# Reshaping an antibody against a cold shock protein

We began with an antibody Fv whose heavy and light chain loops sat across the β-sheet face of a cold shock protein from *Arthrobacter globiformis*.

Starting design: VH: EVQLVESGGGLVQPGGSLRLSCAASGFTLSDYIMNWVRQAPGKGLEWVGEIRRKAAGGTTHYAESVKGRFTISRDDSKNSLYLQMNSLKTEDTAVYYCARQPDMQELWVSRGGIEAPWGQGTTVTVSS VL: DIVMTQTPLSLSVTPGQPASISCKSSQSLQLHKLFTLLNWVLQKPGQSPQRLIYEVSRRASGVPDRFSGSGSGTDFTLKISRVEAEDVGVYYCMQDVSGLTFGQGTKLEIK

Target: MAQGTVKWFNAEKGFGFITPDDSDGDVFVHYSEIQTGGFKTLDENARVQFEIGQGAKGPQATGVTLV

Structure prediction before any mutation:
């Protein structure tokens, strides 16, 4: 379980990136991994908790919740 | 199998209205950005507008040429996309296609081919 | 609005020979410096459009490897290494960064 800060989120395209606290390199987040009520989006600079998996282009976040 | 099937085209007089439908199968339409694209006779492809994913608020956006006259909607219970066309003009004469935009997760995660289906089109003729 | 400009607008090719189509965009098609959302679409005679290439160079399912895409930023190229009779149609470059906009199309014919 990792923590980080939302770098940006593109609501139109349904994806964004999280900067992990203890890691180099940003992590892809898809809107479907956002575990909030209402619209599936993240605010810039929001604090989040997540698991890190791998995609073909690089790491991706799963189970994203606000902290 | 992922499919899109348009219907509802026909002949209509200038100033008239027409509603096009696009039935989706093999996927949940509300999970994707969906587009309407048209092609006037002998011309290239022209974007008409989009409807965003339900999870992103389902907002719609239009080309300037149709803004205020055309409305995109969807009915999740029928897995269908619609284009309501009002105040039709002769320059709206075209074949109208619905098309699914690839999801960004597919581009990030997948190593294989990506699906972005188009329908077969439905013809709208606006003529006196 | 992002303007897409294709050259040539028409191409006549002997079977078995290569073909090349150029596309320029009025703006960079990079999204957050992570994706380049330039696509190639083919419309065969009497058919609906189909996407051939995603993200500059990724072939869609079922597209033969004689089709290849390349480019960056604002300048892109579609190449067919050996043109076959089934390749006839109109080729469009298309961006999907913001809405969809298309090039004018390039009609490919066999001579």

Every structure and binding outcome here was a computed prediction, not a measurement. Numbering is sequential along each chain; H: and L: mark the binder's heavy and light chains, and target residues have no prefix.

At the center, CDR-H3 laid H:W108 against F17, F28, K57 and G58. Beside it, CDR-L1 covered the aromatic residues W8, F15 and F17, while CDR-H2 met E12 and Y31. Each trial was compared with the best design so far, the parent.

## 1. H:L107Q and H:W108V

Both substitutions fell in CDR-H3, where H:L107 grazed K57 and H:W108 combined aromatic packing with hydrogen bonds to the target backbone from A56 to P59. Predicted binding was far weaker. The glutamine found no stable partner, and although valine touched F15, F17 and F28, those bonds vanished and the pose shifted. Valine was probably too small to replace the indole.

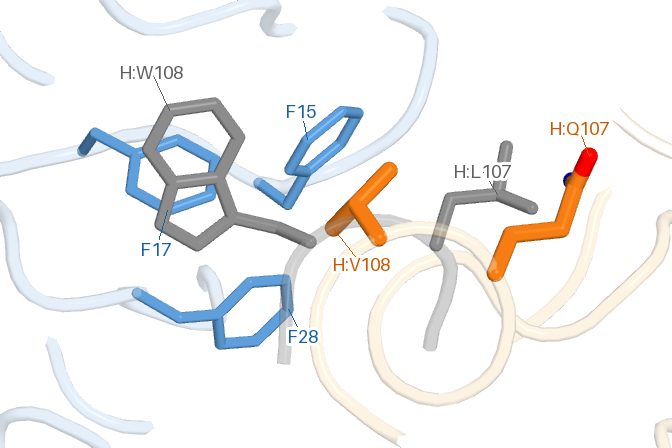
H:W108V and H:L107Q near F15, F17 and F28 (blue), with old side chains gray, new ones orange and the old binder overlaid on the new pose. Each close-up shows one of several predicted models, with close polar atoms joined by dashes; the description keeps to bonds found in a majority of the models.

## 2. H:R53F and H:Q105L

In CDR-H2, H:R53 hydrogen-bonded to the A11 and E12 backbone and leaned on Y31; in CDR-H3, H:Q105 touched F28 and H30. The pair ranked better and became the parent. Phenylalanine spread across E12, K13, G14 and Y31, while leucine kept the H30 contact. Nonpolar packing at either site may have helped.

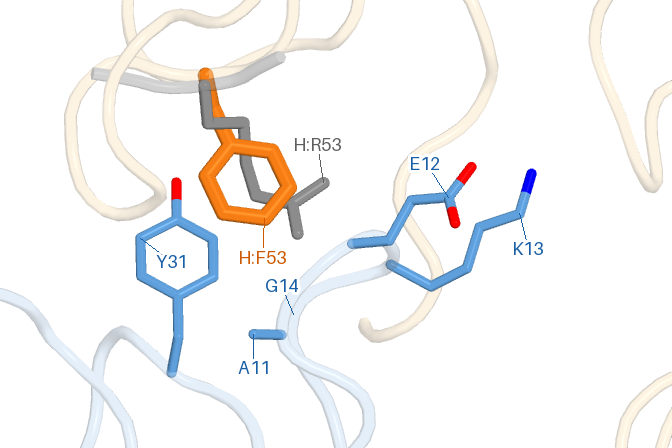
H:R53F beside A11 through G14 and Y31.

## 3. H:F53S and H:M104F

Here H:F53 covered E12 through G14 and Y31, and H:M104 in CDR-H3 lay against K13 and F15. Predicted affinity hardly moved, so the parent stayed. Serine made no lasting contact, whereas H:F104 added F28 to methionine's partners. A gain may have offset a loss, or neither mattered much.

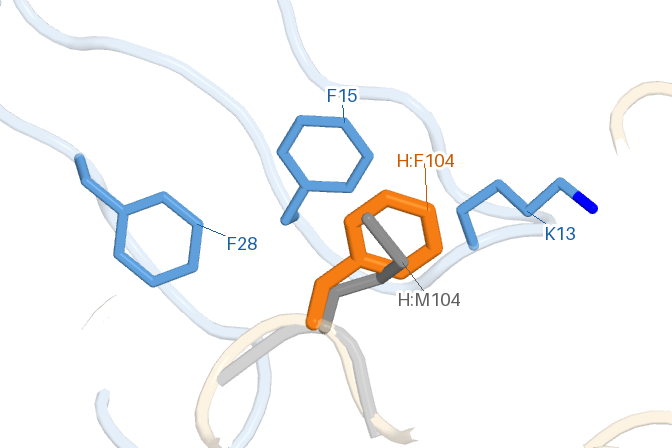
H:M104F with K13, F15 and F28.

## 4. H:F53T and L:V97L

The same H:F53 ring was replaced alongside L:V97, whose backbone in CDR-L3 hydrogen-bonded to K13. The design ranked level with the parent and was set aside. Threonine only brushed Y31, and leucine preserved the backbone bond, suggesting that the ring's broad packing was dispensable.

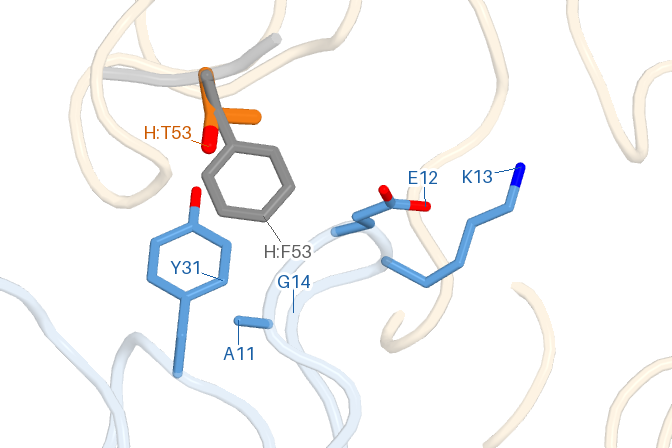
H:F53T near A11 through G14 and Y31.

## 5. H:S110Y and L:L31Y

H:S110 in CDR-H3 scarcely reached A56, while L:L31 in CDR-L1 rested on K13 and F15. With two tyrosines, predicted affinity decreased sharply. No reliable pose emerged, so contacts could not explain the loss, though crowding by either ring was plausible.

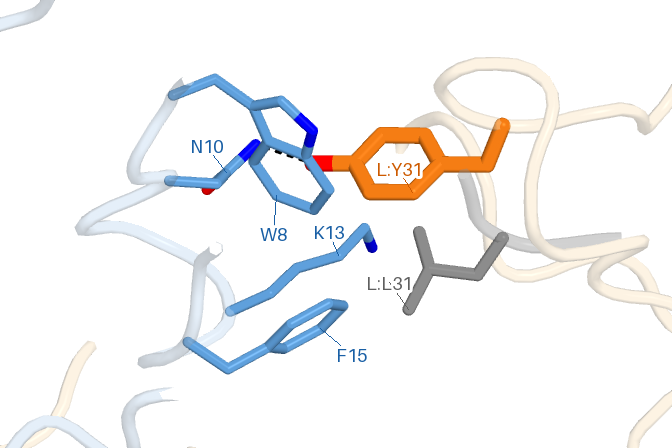
L:L31Y with W8, N10, K13 and F15.

## 6. H:A116I and L:L34A

H:A116 in CDR-H3 had no persistent target contact, and L:L34 in CDR-L1 sat against W8 and F17. Predicted binding was stronger, and both substitutions were carried forward. Alanine still touched F17, and its backbone now hydrogen-bonded to K57; elsewhere, L:F35 reached F28 and H:Q101 bonded to K13. The smaller residue may have let its loop settle, although H:I116, still without a target partner, could have acted indirectly.

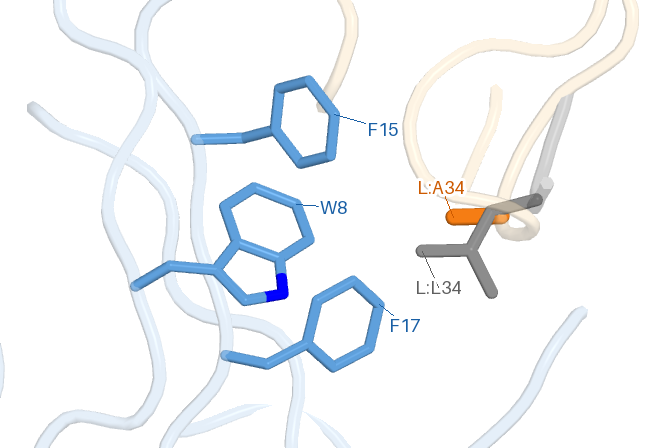
L:L34A beside W8, F15 and F17.

## 7. L:F35W and L:V97Q

In CDR-L1, L:F35 nestled among F15, F28 and K57, while L:V97 held its backbone bond to K13. This design ranked worse. Tryptophan kept the same partners, but glutamine only skimmed K13, H:Q101 lost its bond there, and H:E50 approached the similarly negative E12. Disturbed polar contacts offered one possible explanation.

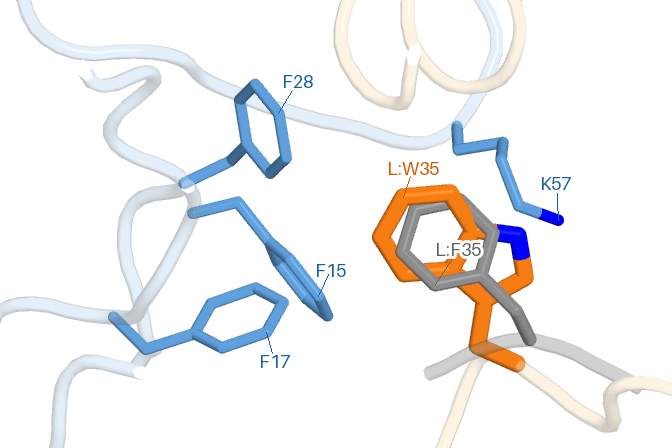
L:F35W among F15, F17, F28 and K57.

## 8. H:D103L and L:F35Q

H:D103 in CDR-H3 touched and hydrogen-bonded to H30, and L:F35 met F15, F28 and K57. The result ranked far worse. Its pose was too uncertain to interpret. On chemistry alone, leucine could not supply aspartate's side-chain hydrogen bond, and glutamine seemed a poor match for an aromatic patch.

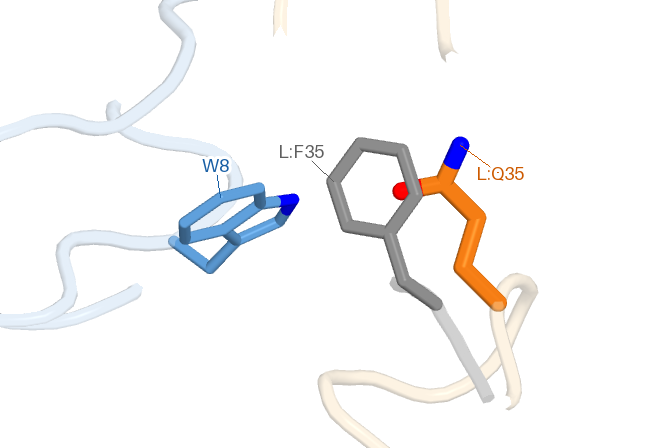
L:F35Q and W8, with the old binder overlaid on the new pose.

## 9. H:V109T and H:R111T

Further along CDR-H3, H:V109 touched G55 and shared a backbone hydrogen bond with A56, on which H:R111 also rested. Predicted affinity increased slightly, making this the parent. Both threonines made only glancing contact, so the interface did not explain the small gain.

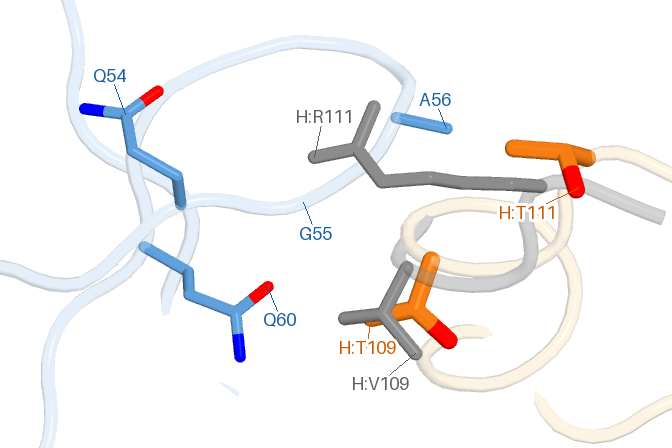
H:V109T and H:R111T near Q54, G55, A56 and Q60.

## 10. H:R52L and H:F53R

Back in CDR-H2, H:R52 lay against E12, beside H:F53 on E12 through G14 and Y31. Predicted binding was essentially unchanged, and the parent remained. Leucine still touched E12, while the restored arginine bonded to the A11 backbone and met Y31. This edge apparently accepted either arrangement.

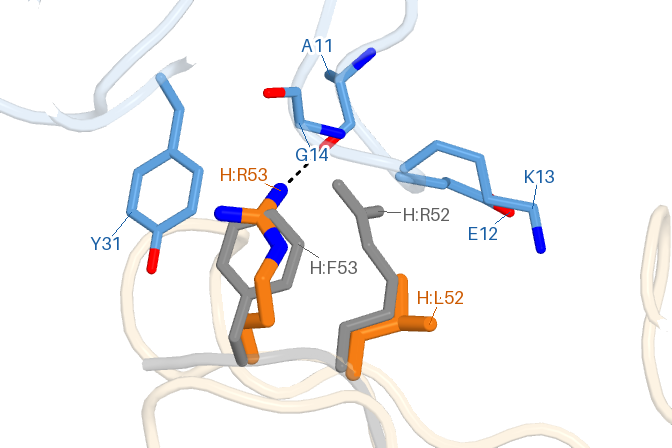
H:R52L and H:F53R beside A11 through G14 and Y31.

## 11. H:F53M and L:H32I

This trial replaced the H:F53 ring beside Y31 together with L:H32, which contacted W8 and F17 from CDR-L1. The ranking held about steady, and neither was kept. Methionine retained only Y31, whereas isoleucine covered W8, F15 and F17. An aliphatic side chain seemed adequate on those aromatics.

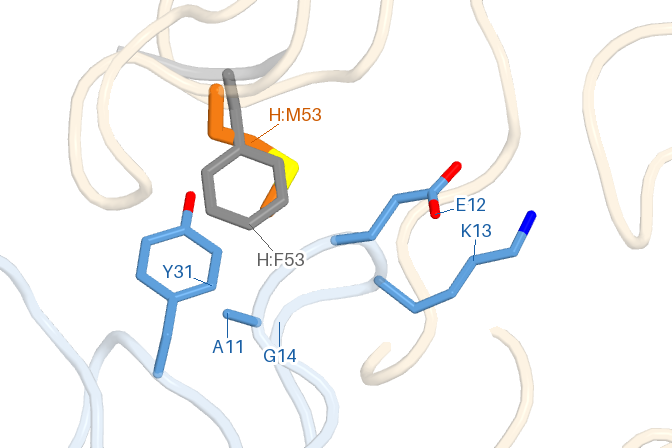
H:F53M with A11 through G14 and Y31.

## 12. H:F53R and H:T109V

Two starting residues returned, replacing H:F53 on its patch and H:T109, which grazed G55, A56 and Q60. Predicted affinity stayed about the same, leaving the parent in place. Arginine recovered its bonds to the A11 and E12 backbone, and valine remained loosely engaged. This hinted that H:Q105L and H:R111T mattered more in the earlier gains, though neither was tested alone.

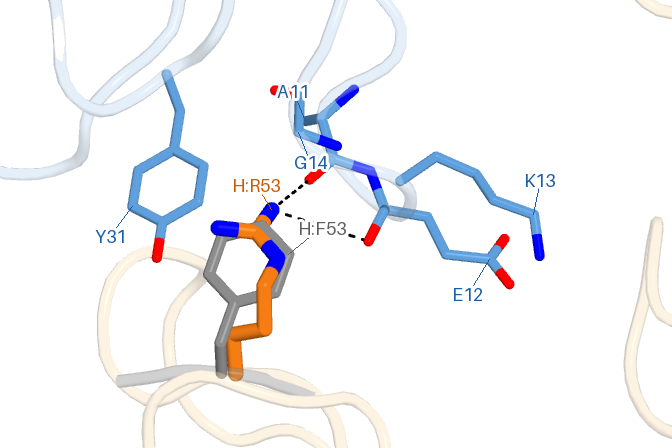
H:F53R near A11 through G14 and Y31.

## 13. H:W108Y and L:H32Y

By now H:W108 spanned F17, F28 and K57 through Q60, with L:H32 against W8 and F17. Weaker predicted binding followed. H:Y108 kept most of the packing but lost Q60 and bonded to the backbone of P59 instead of G58; L:Y32 added a bond to D26. The smaller ring at H:108 may have filled the site less well, though either substitution could have contributed.

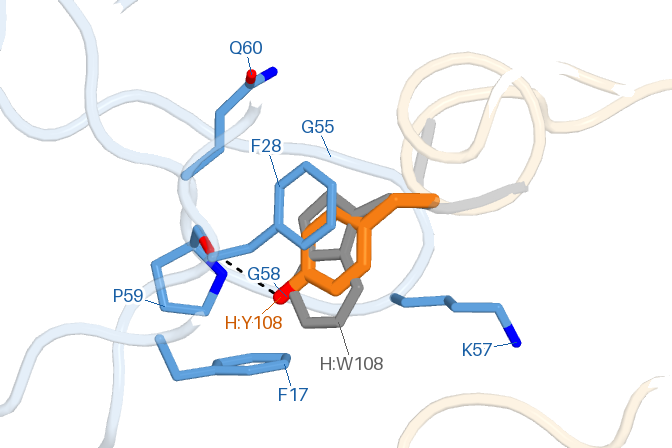
H:W108Y among F17, F28, G55 and K57 through Q60.

## 14. H:R52D and H:Q101Y

H:R52 rested on E12, and H:Q101 in CDR-H3 hydrogen-bonded to K13. The pair ranked slightly worse. Aspartate put a negative charge near E12, and tyrosine only brushed K13. Repulsion or the missing bond probably cost something, perhaps softened by new light chain contacts with K13.

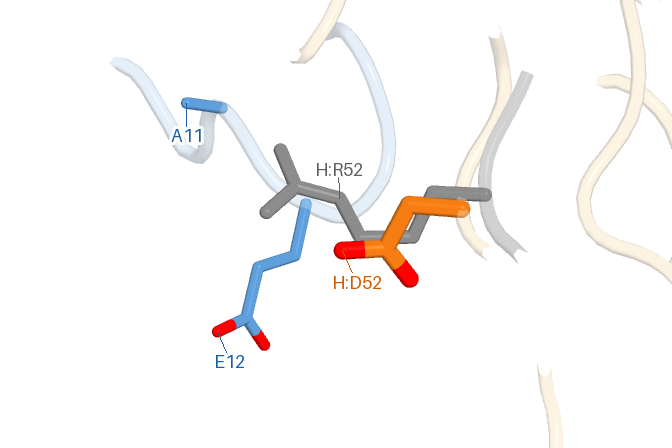
H:R52D beside A11 and E12.

## 15. H:R52L and H:F53L

Two leucines replaced H:R52, against E12, and H:F53, across E12 through G14 and Y31. There was no clear change in predicted binding, so the parent stood. H:L52 kept E12 and H:L53 kept Y31, suggesting that this pair needed neither positive charge nor an aromatic ring.

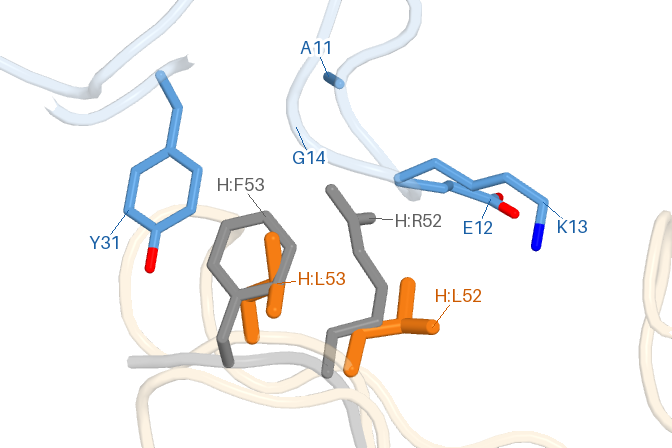
H:R52L and H:F53L with A11 through G14 and Y31.

## 16. H:D31Y and H:M104V

In CDR-H1, the H:D31 backbone hydrogen-bonded to the target's Y31, while H:M104 lay on K13 and F15. Predicted affinity decreased. Yet the backbone bond survived, and valine touched K13, F15 and F28, so the contacts gave no clear reason. A short, branched side chain may have fitted less snugly, or the tyrosine carried its own cost.

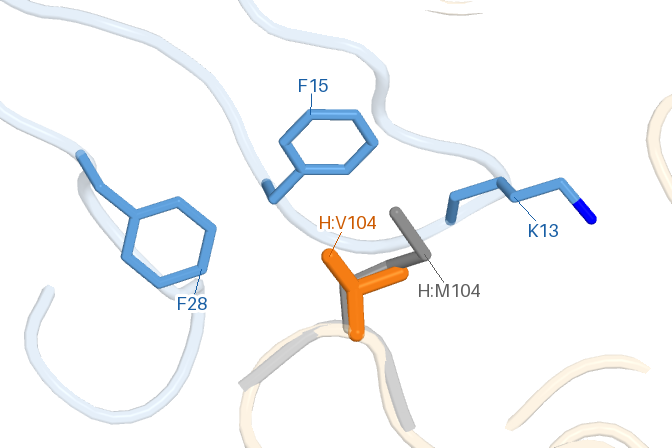
H:M104V near K13, F15 and F28.

## 17. H:F53Y and H:W108V

H:F53 covered E12 through G14 and Y31, and H:W108 bridged F17, F28 and the stretch from A56 to Q60. Predicted binding became far weaker. Tyrosine retained most of its patch and bonded to the K13 backbone, but valine held only F28 and a backbone bond to A56. Both designs containing H:W108V had fallen steeply, pointing to the lost tryptophan as the likely cause.

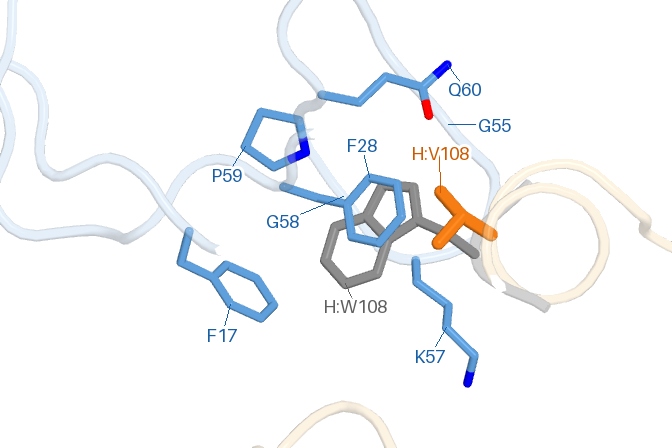
H:W108V with F17, F28, G55 and K57 through Q60.

## 18. H:G57F and H:D103S

H:G57 in CDR-H2 just reached F39, while H:D103 touched and hydrogen-bonded to H30. The design ranked about equal and was not adopted. Phenylalanine settled against F39, whereas serine nearly let go of H30. New aromatic packing may have balanced the lost bond.

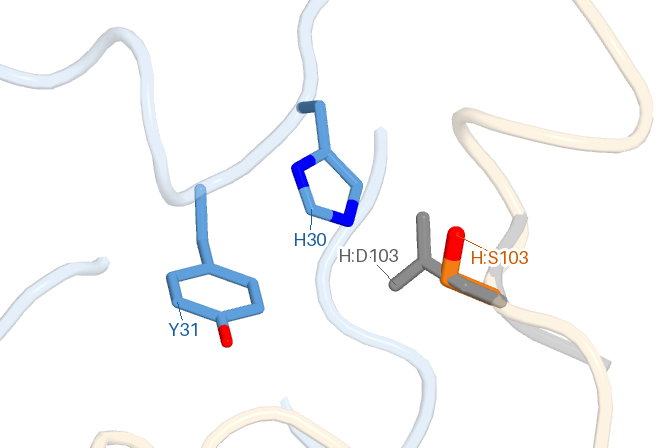
H:D103S beside H30 and Y31.

## The resulting design

The best design came from trial 9 and ranked far better than the start, with a confidently predicted interface. It carried H:R53F, H:Q105L, H:V109T, H:R111T, H:A116I and L:L34A.

Final design: VH: EVQLVESGGGLVQPGGSLRLSCAASGFTLSDYIMNWVRQAPGKGLEWVGEIRFKAAGGTTHYAESVKGRFTISRDDSKNSLYLQMNSLKTEDTAVYYCARQPDMLELWTSTGGIEIPWGQGTTVTVSS VL: DIVMTQTPLSLSVTPGQPASISCKSSQSLQLHKAFTLLNWVLQKPGQSPQRLIYEVSRRASGVPDRFSGSGSGTDFTLKISRVEAEDVGVYYCMQDVSGLTFGQGTKLEIK

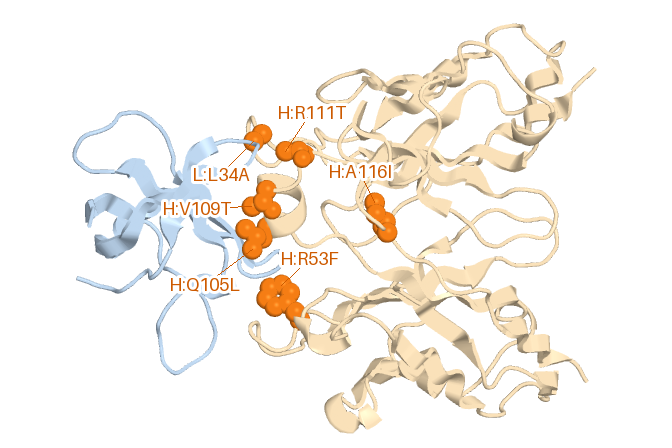
The whole final complex, with the target pale blue, the binder pale orange and side chains that differ from the start as orange spheres.

## What this target wanted

Because substitutions came in pairs, each positional lesson remained an inference. Most clearly, the predictions favored tryptophan at H:108, large enough to cover F17 and F28 while engaging the backbone around G58. Around it, they favored keeping hydrophobic L:L31, L:F35 and H:M104 on the aromatic face, with leucine at H:105 and a small residue at L:34. Polar contacts framed that core: H:Q101 with K13, H:D103 with H30, and a salt bridge from L:E55 to K57.

H:53 tolerated many side chains, and H:52 accepted arginine or leucine. The predictions leaned mildly against negative charge beside E12 combined with a lost K13 bond, and more plainly against the pairs containing L:F35W or H:M104V. The changes most worth avoiding were valine at H:108, paired tyrosines at H:110 and L:31, and removing the L:F35 ring together with H:D103.